The target is a restriction endonuclease type IV Mrr domain-containing protein from Clostridia.

Target sequence: MGEVTRILAALKTVRPSPTCEEYDLHHLVAQALEKAGIPFTHEAHLEKGARIDFLAGTIGIEVKKRAARATIMKQIGRYLDSASVSCLIVATRHGVDLPAKLHGKPVYTVCLSRNWGIAI

Starting nanobody, numbered sequentially along the chain: QVQLQESGGGLVQAGGSLRLSCAASGSTDSILLVGWYRQAPGKLRELVAAILIGGGKHYADSVKGRFTISRDNAKNTVYLQMNSLKAEDTAVYYCNAWTYVGGKENDYWGQGTQVTVSS

Modelled complex:
């Protein structure tokens, strides 16, 4: 799982401002992946009209500023049904507790607000 | 569990240099990123530099060209070489190790080392 490990480390370098909008988060994530030398497709199309924020090989990455757990669970379930996605990384502004597996595939979470240790 | 010990802080004149060390022990194989952060009085803590498990490096704009992060894998130690120090670099410097185990991220922090830059 070396590539997942590389992606997780790259996401840890993302530093969102307190007023950062979701579009700004996508930009920061793209920059972090590029700097780490990780090839990806932004807004990748999956089966049945689904679109995921980032796809690096078969590793999906979904970036959210804010969403309820139930909403996130429903959305990521759709991504994990795709044969193009072997696992999913969910990067959220404020953190969310998700199961470690869904639909038989690994799920990883990263809380972007924690990345820089900024006390606010 | 990861334990971090910073060293190398102190008092230095502007234009001078210091080298900070962060020695890691415990479950060091789980570390994906080591970062140096700093916090000045009345300011928010900020990332100064980071080194990723794959060797990639990241620097805050304020320190690019002056600070260099490096790693000695044999000693499980990450260094921050700080050159051309300015009064604005005065802060407590913290080492952070970030791990991802069992579907959970964890941050481990050292106790911090003071860097004071005088004119």
């Amino acid at each position: 799982m070396g590539e997942v490990t590389r992606i997780l480390a790259a996401l840890k370098t993302v530093r969102p401002s307190p007023t950062c909008e979701e579009y700004d988060l996508h930009h920061l994530v793209a920059q972090a992946l590029e700097k780490a030398g990780i090839p990806f497709t932004h807004e990748a199309h999956l089966e049945k009209g689904a679109r995921i924020d980032f796809l690096a090989g078969t590793i999906g990455i979904e970036v959210k500023k804010r969403a309820a757990r139930a909403t996130i669970m429903k959305q990521i379930g759709r991504y994990l049904d795709s044969a193009s996605v072997s696992c999913l990384i969910v990067a959220t502004r404020h953190g969310v507790d998700l199961p470690a597996k869904l639909h038989g595939k690994p799920v990883y979470t990263v809380c972007l607000s924690r990345n820089w240790g900024i006390a606010i | 569990q990861v334990q971090l010990q910073e060293s190398g802080g102190g008092l230095v004149q502007a234009g001078g240099s210091l080298r900070l060390s962060c020695a890691a022990s415990g479950s060091t194989d789980s570390i994906l990123l080591v970062g140096w952060y700093r916090q000045a009085p009345g300011k928010l803590r900020e990332l100064v530099a980071a080194i990723l498990i794959g060797g990639g490096k990241h620097y805050a704009d304020s320190v690019k060209g002056r600070f260099t992060i490096s790693r000695d894998n044999a000693k499980n130690t990450v260094y921050l070489q700080m050159n051309s120090l300015k009064a604005e670099d005065t802060a407590v410097y913290y080492c952070n190790a970030w791990t991802y185990v069992g579907g959970k991220e964890n941050d481990y922090w050292g106790q911090g080392t003071q860097v004071t830059v005088s004119s």

Every structure and every change in binding described here comes from computation, not measurement.

Q: In the nanobody's CDR2, I53 grazes target T5 and H58 rests against target W116. What does I53V+H58N do?

A: Predicted affinity rises, and this mutant becomes the parent sequence. V53 packs against target M1, while N58 leaves W116 and lightly contacts target T13 and K35. Smaller side chains may let the loop settle more comfortably, but neither edit can be credited alone.

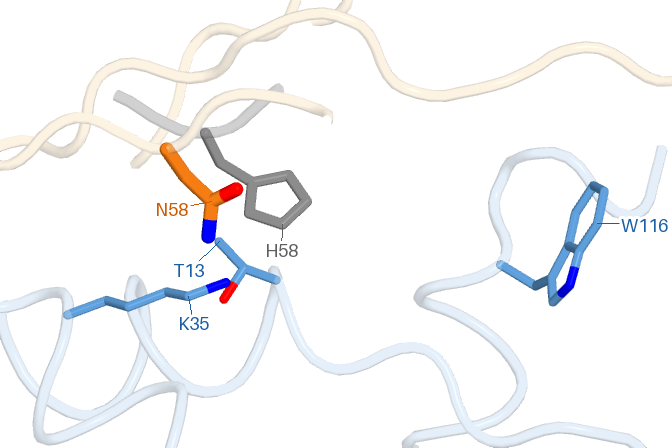
H58N with target T13, K35 and W116, with the old side chain in gray, the new one in orange and target residues in blue. In every panel, a dashed line is a polar contact in that particular model; a bond that most other predictions lack is treated as absent in the text.

Q: V101, in CDR3, makes no lasting contact with the target. Does V101A matter?

A: The predicted effect is neutral, so the parent sequence stays. A101 is no more engaged, which probably explains why trimming it costs little. Binder L52 loses target A10 and binder E105 loses its salt bridge to target R114, with no evident penalty.

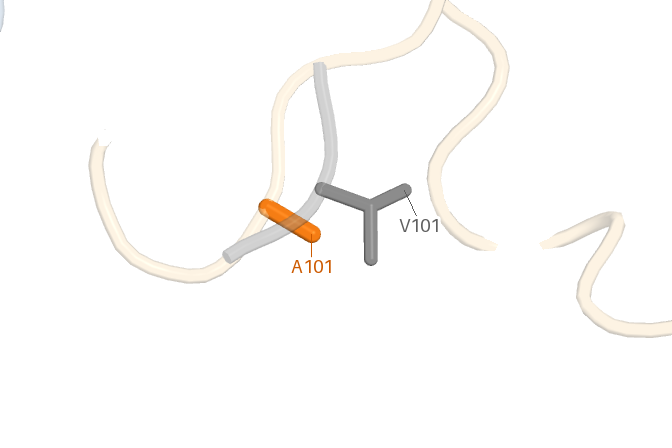
V101A, with no target residue near enough to draw.

Q: L52 in CDR2 lies against target A9 and A10, and N106 in CDR3 brushes target R114. How does L52F+N106A fare?

A: It is a poorer predicted binder and is set aside. It cannot be placed reliably on the target, so its contacts are unknown. A rigid ring may fit the small helix alanines less well than leucine does, though N106A could also contribute.

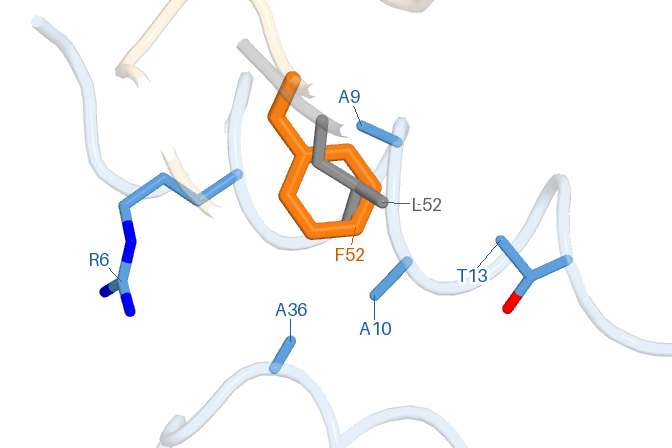
L52F with target R6, A9, A10, T13 and A36.

Q: L33 in CDR1 leans on target K12. Y100 in CDR3 packs against target L8 and T109 and hydrogen-bonds to the T109 backbone. What follows from L33K+Y100Q?

A: Predicted affinity falls sharply, no dependable pose emerges, and the mutant is dropped. K33 would bring a positive charge beside the target's lysine, and Q100 lacks the ring that covered L8. Either could be responsible.

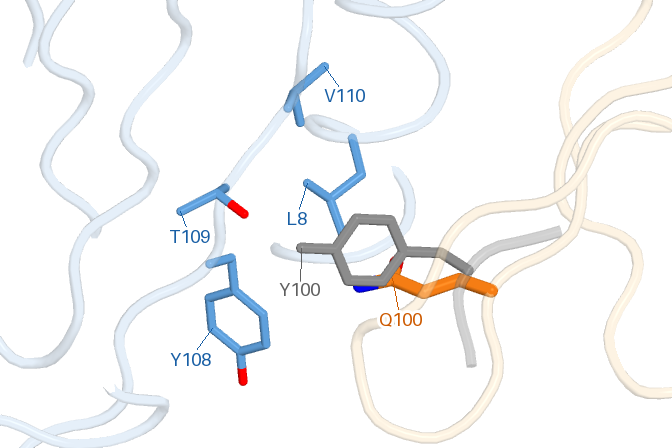
Y100Q laid onto the parent sequence's pose, with target L8, Y108, T109 and V110.

Q: G56, in CDR2, has no side chain and no steady partner on the target. What happens with G56V?

A: The edit is computed to be favorable and joins the parent sequence. V56 now packs against target A36, although binder E105 loses touch with target V110. The likely gain is a small nonpolar contact where glycine offers none.

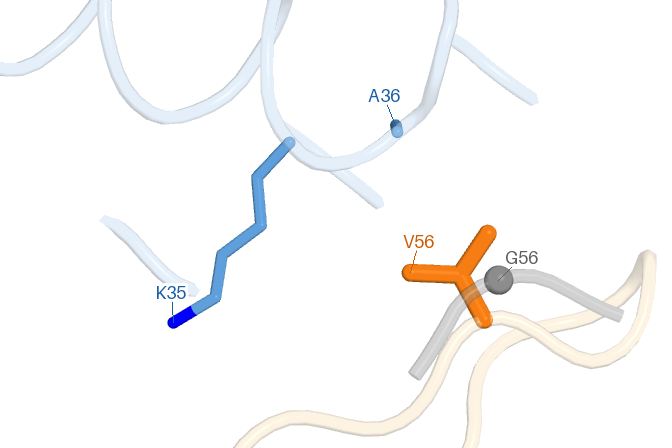
G56V with target K35 and A36.

Q: V53 sits against target M1. D107, in CDR3, forms salt bridges with target K12 and R114 and a hydrogen bond with target N115. What comes of V53T+D107N?

A: The predicted effect is negative, and neither edit is kept. T53 still meets M1, but N107 only skims K12, and binder E105 also loses R114. New contacts from binder L47 to target W116 and binder N58 to target K35 do not compensate. Removing an acid beside two basic residues is the likelier cause, though it is not tested alone.

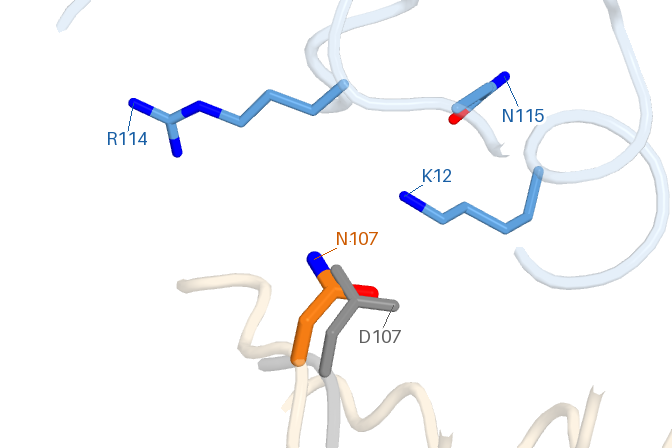
D107N with target K12, R114 and N115.

Q: In CDR1, L32 packs against target T5 and L33 against target K12. How about L32D+L33W?

A: This is a much poorer predicted binder, with no trustworthy placement, and it is discarded. Aspartate puts a charge where leucine covers the helix, and tryptophan adds considerable bulk next door. Their shares in the loss cannot be separated.

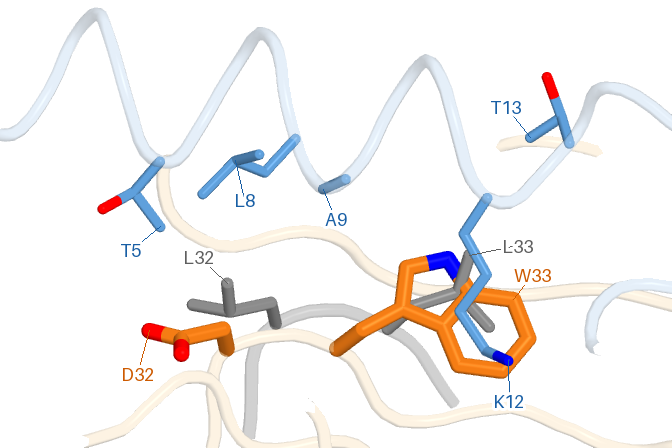
L32D+L33W with target T5, L8, A9, K12 and T13.

Q: Y100 contacts target L8, Y108 and T109 and hydrogen-bonds to the T109 backbone. What is the effect of Y100S?

A: It is computed to be strongly unfavorable, the pose becomes uncertain, and tyrosine stays. Here a single edit accounts for the loss. Serine keeps a hydroxyl, but it is presumably too short to reach the target's strand or cover L8.

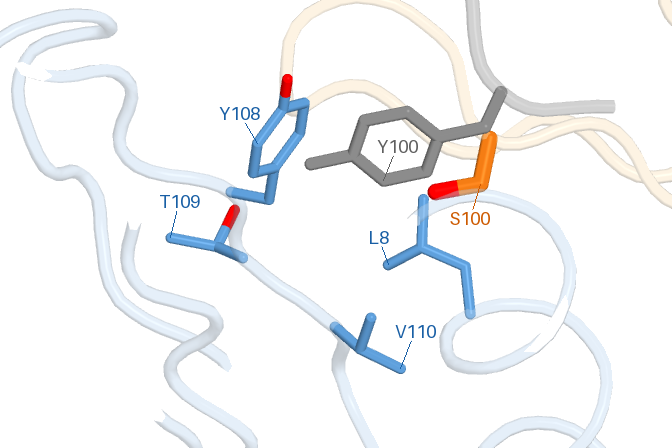
Y100S laid onto the parent sequence's pose, with target L8, Y108, T109 and V110.

Q: K57, in CDR2, makes only glancing contact with target K35. What does reversing its charge with K57D do?

A: Predicted affinity falls, so the edit is left behind. D57 stays just as marginal and forms no salt bridge with K35. Binder V56 loses target A36 and binder E105 loses its bridge to target R114, although binder K64 moves away from the like-charged K35. Aspartate may unsettle the loop, but its own contacts do not explain the result.

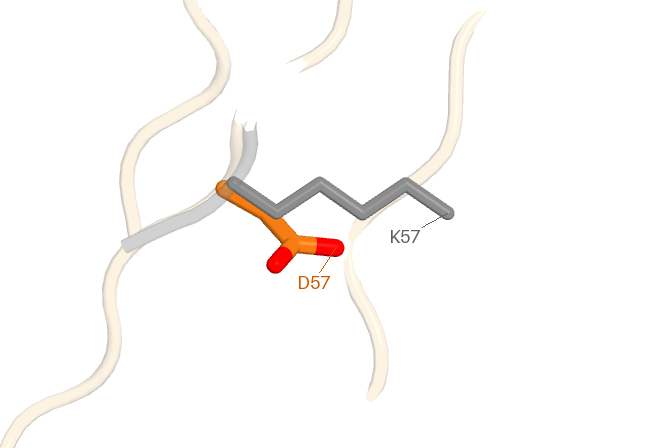
K57D, with no target residue within drawing range.

Q: L52 covers target A9 and A10. How does the nanobody respond to L52R?

A: The predicted effect is strongly negative, with no reliable docking, and the parent sequence is unchanged. Two alanines offer arginine nothing to pair its charge with. Together with the earlier phenylalanine mutant, this suggests the patch suits a nonpolar side chain of moderate size.

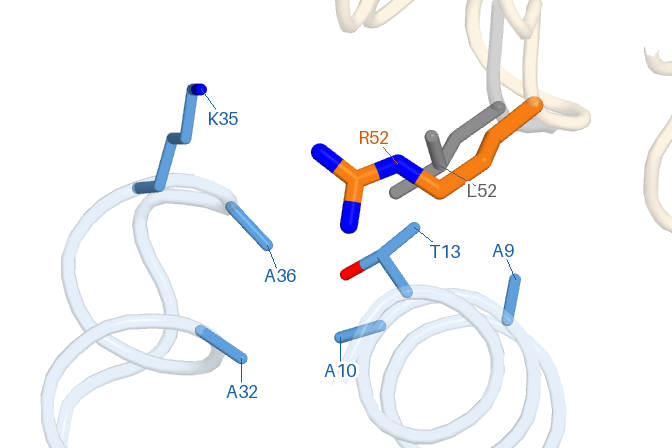
L52R with target A9, A10, T13, A32, K35 and A36.

Q: V53 touches target M1, and Y100 spans target L8, Y108 and T109. Where does V53D+Y100W lead?

A: Predicted affinity falls steeply, the binding position is unresolved, and both edits are dropped. Tryptophan is aromatic, but it is larger than tyrosine and lacks the hydroxyl, so it may not reproduce the bond to the strand. A charge at 53, beside methionine, could also hurt.

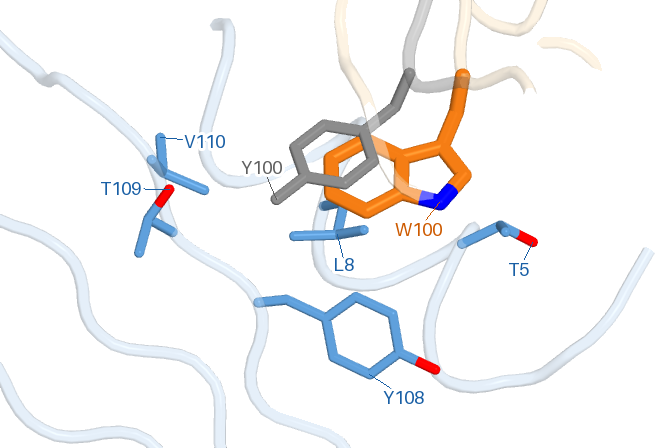
Y100W with target T5, L8, Y108, T109 and V110.

Q: L33 rests on target K12. Does moving the side chain's branch point, with L33I, make a difference?

A: The mutant is a better predicted binder and becomes the parent sequence. I33 keeps K12 and adds target A9. Binder V56 and N58 both engage target K35, by packing and a hydrogen bond respectively, while binder K64 moves away from it. Binder L52 and E105 give up packing on target A10 and R114. Isoleucine's shape probably fits the helix more snugly.

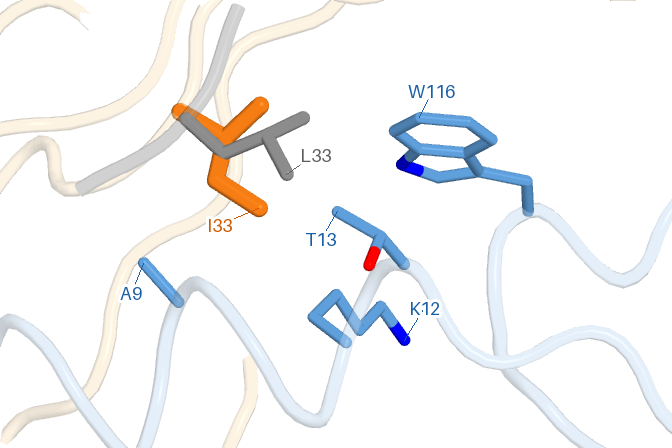
L33I with target A9, K12, T13 and W116.

Q: V34 in CDR1 has no regular contact with the target, and K57 is at the fringe of target K35. What results from V34T+K57T?

A: Predicted affinity is about level, and the parent sequence stands. T34 stays out of the interface and T57 only brushes K35, so both positions seem to contribute little directly.

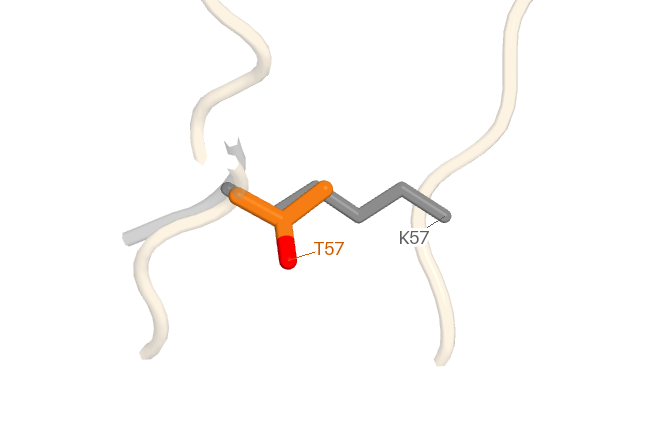
K57T, with no target residue close enough to show.

Q: V56 packs against target K35 and A36, and N58 hydrogen-bonds to that same K35. What does V56W+N58Q bring?

A: The pair is computed to be highly unfavorable and is not kept. W56 touches the same residues as valine, while Q58 trades the hydrogen bond for packing on target T13. Crowding or the lost bond may be to blame, and the two edits are not tested separately.

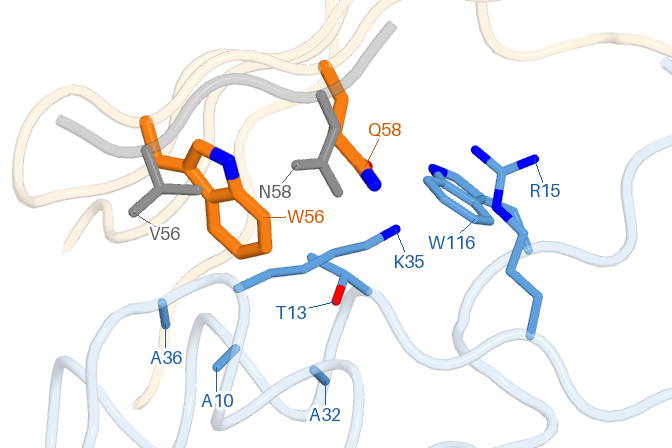
V56W+N58Q with target A10, T13, R15, A32, K35, A36 and W116.

Q: I33 contacts target A9 and K12, and W98 in CDR3 contacts target L8 and K12. What happens with I33Y+W98L?

A: The predicted effect is roughly nil, so the parent sequence remains. Both new residues keep only K12. Binder L32 picks up target L8, binder Y37 reaches target G117, and binder G103 forms a backbone hydrogen bond with target T109. Meanwhile binder V56 and N58 lose target K35, and binder Y100 loses its packing on T109. Gains and losses may cancel, with one side chain growing as the other shrinks.

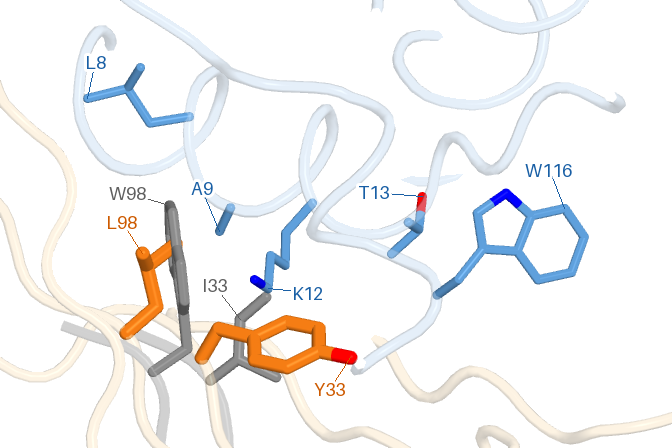
I33Y+W98L with target L8, A9, K12, T13 and W116.

Q: Y100 lies across target L8, Y108 and T109, bonding to the T109 backbone, while G103 just reaches T109. How does Y100N+G103D turn out?

A: It is a far poorer predicted binder and is set aside. The pose shifts, and N100 retains only L8. D103 packs against T109 and hydrogen-bonds to it, including to its backbone. These bonds apparently cannot replace the tyrosine, though D103 may carry a cost of its own.

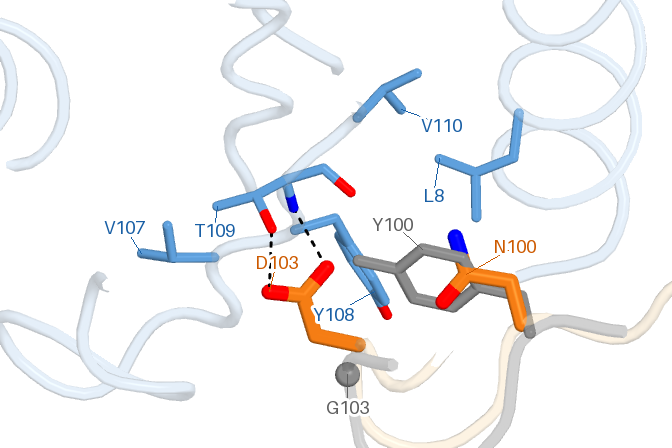
Y100N+G103D with target L8, V107, Y108, T109 and V110.

Q: V34 has no stable target partner. What does V34T do by itself?

A: Predicted affinity hardly moves, and valine is retained. Threonine has nearly the same shape and likewise makes no steady contact, which probably explains the indifference.

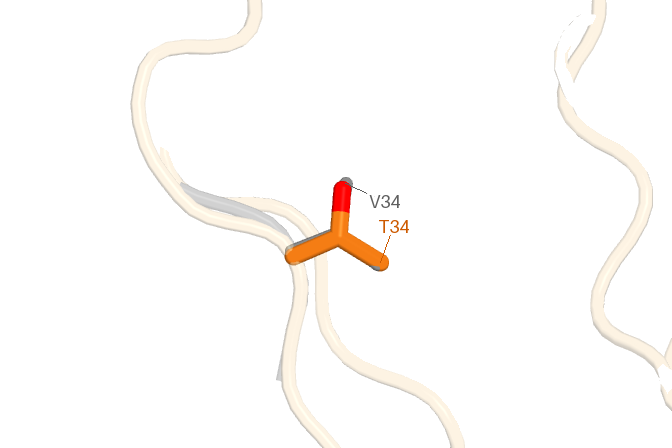
V34T, with no target residue in drawing range.

Q: K57 lightly touches target K35. What does K57T do alone?

A: The edit is computed to be neutral and is not adopted. T57 makes a backbone hydrogen bond to K35, with no clear benefit. The lysine's charge therefore seems dispensable, and the earlier loss with K57D probably reflects something particular to aspartate.

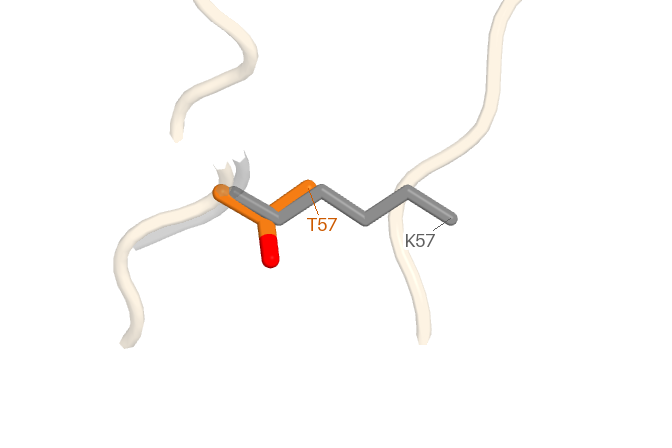
K57T, with no target residue near enough to appear.

The best design overall carries L33I+I53V+G56V+H58N. It is a far better predicted binder than the starting nanobody, and its interface is modelled with confidence.

Final sequence: QVQLQESGGGLVQAGGSLRLSCAASGSTDSILIVGWYRQAPGKLRELVAAILVGGVKNYADSVKGRFTISRDNAKNTVYLQMNSLKAEDTAVYYCNAWTYVGGKENDYWGQGTQVTVSS

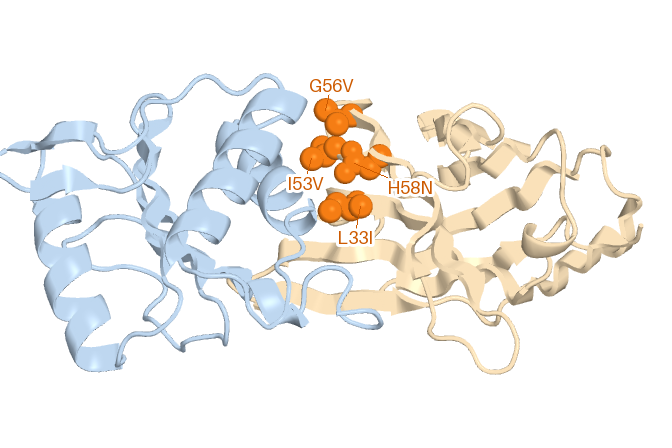
The whole final complex, with the target in pale blue, the binder in pale orange and the side chains that differ from the start as orange spheres.

What does this target want from a binder? The predictions favor nonpolar cover for the helix running through target T5, L8, A9, K12 and T13, supplied by binder L32, I33, L52 and W98. Isoleucine does better than leucine at 33, though tyrosine there is tolerated alongside leucine at 98. They favor tyrosine at binder 100, packing on target L8, Y108 and T109 and bonding to the strand's backbone. Every mutant that replaces it is a far poorer predicted binder.

At target K35 and A36, the predictions favor a compact valine at binder 56, with asparagine at 58 offering a hydrogen bond. Binder Y37, L47 and A50 gather around target W116. Acidic CDR3 residues appear to suit the target's basic side chains: in the final model, binder E105 pairs with target K12 and bonds to the backbone of target C111.

The predictions argue against arginine at binder 52, aspartate at 57 and losing the tyrosine at 100. With less certainty, since the edits come in pairs, they also disfavor charges at 32, 33 or 53, a ring at 52, enlarging 56 and 58 together, and neutralizing D107. Conservative edits at binder 34 and 101, away from the target, make little predicted difference.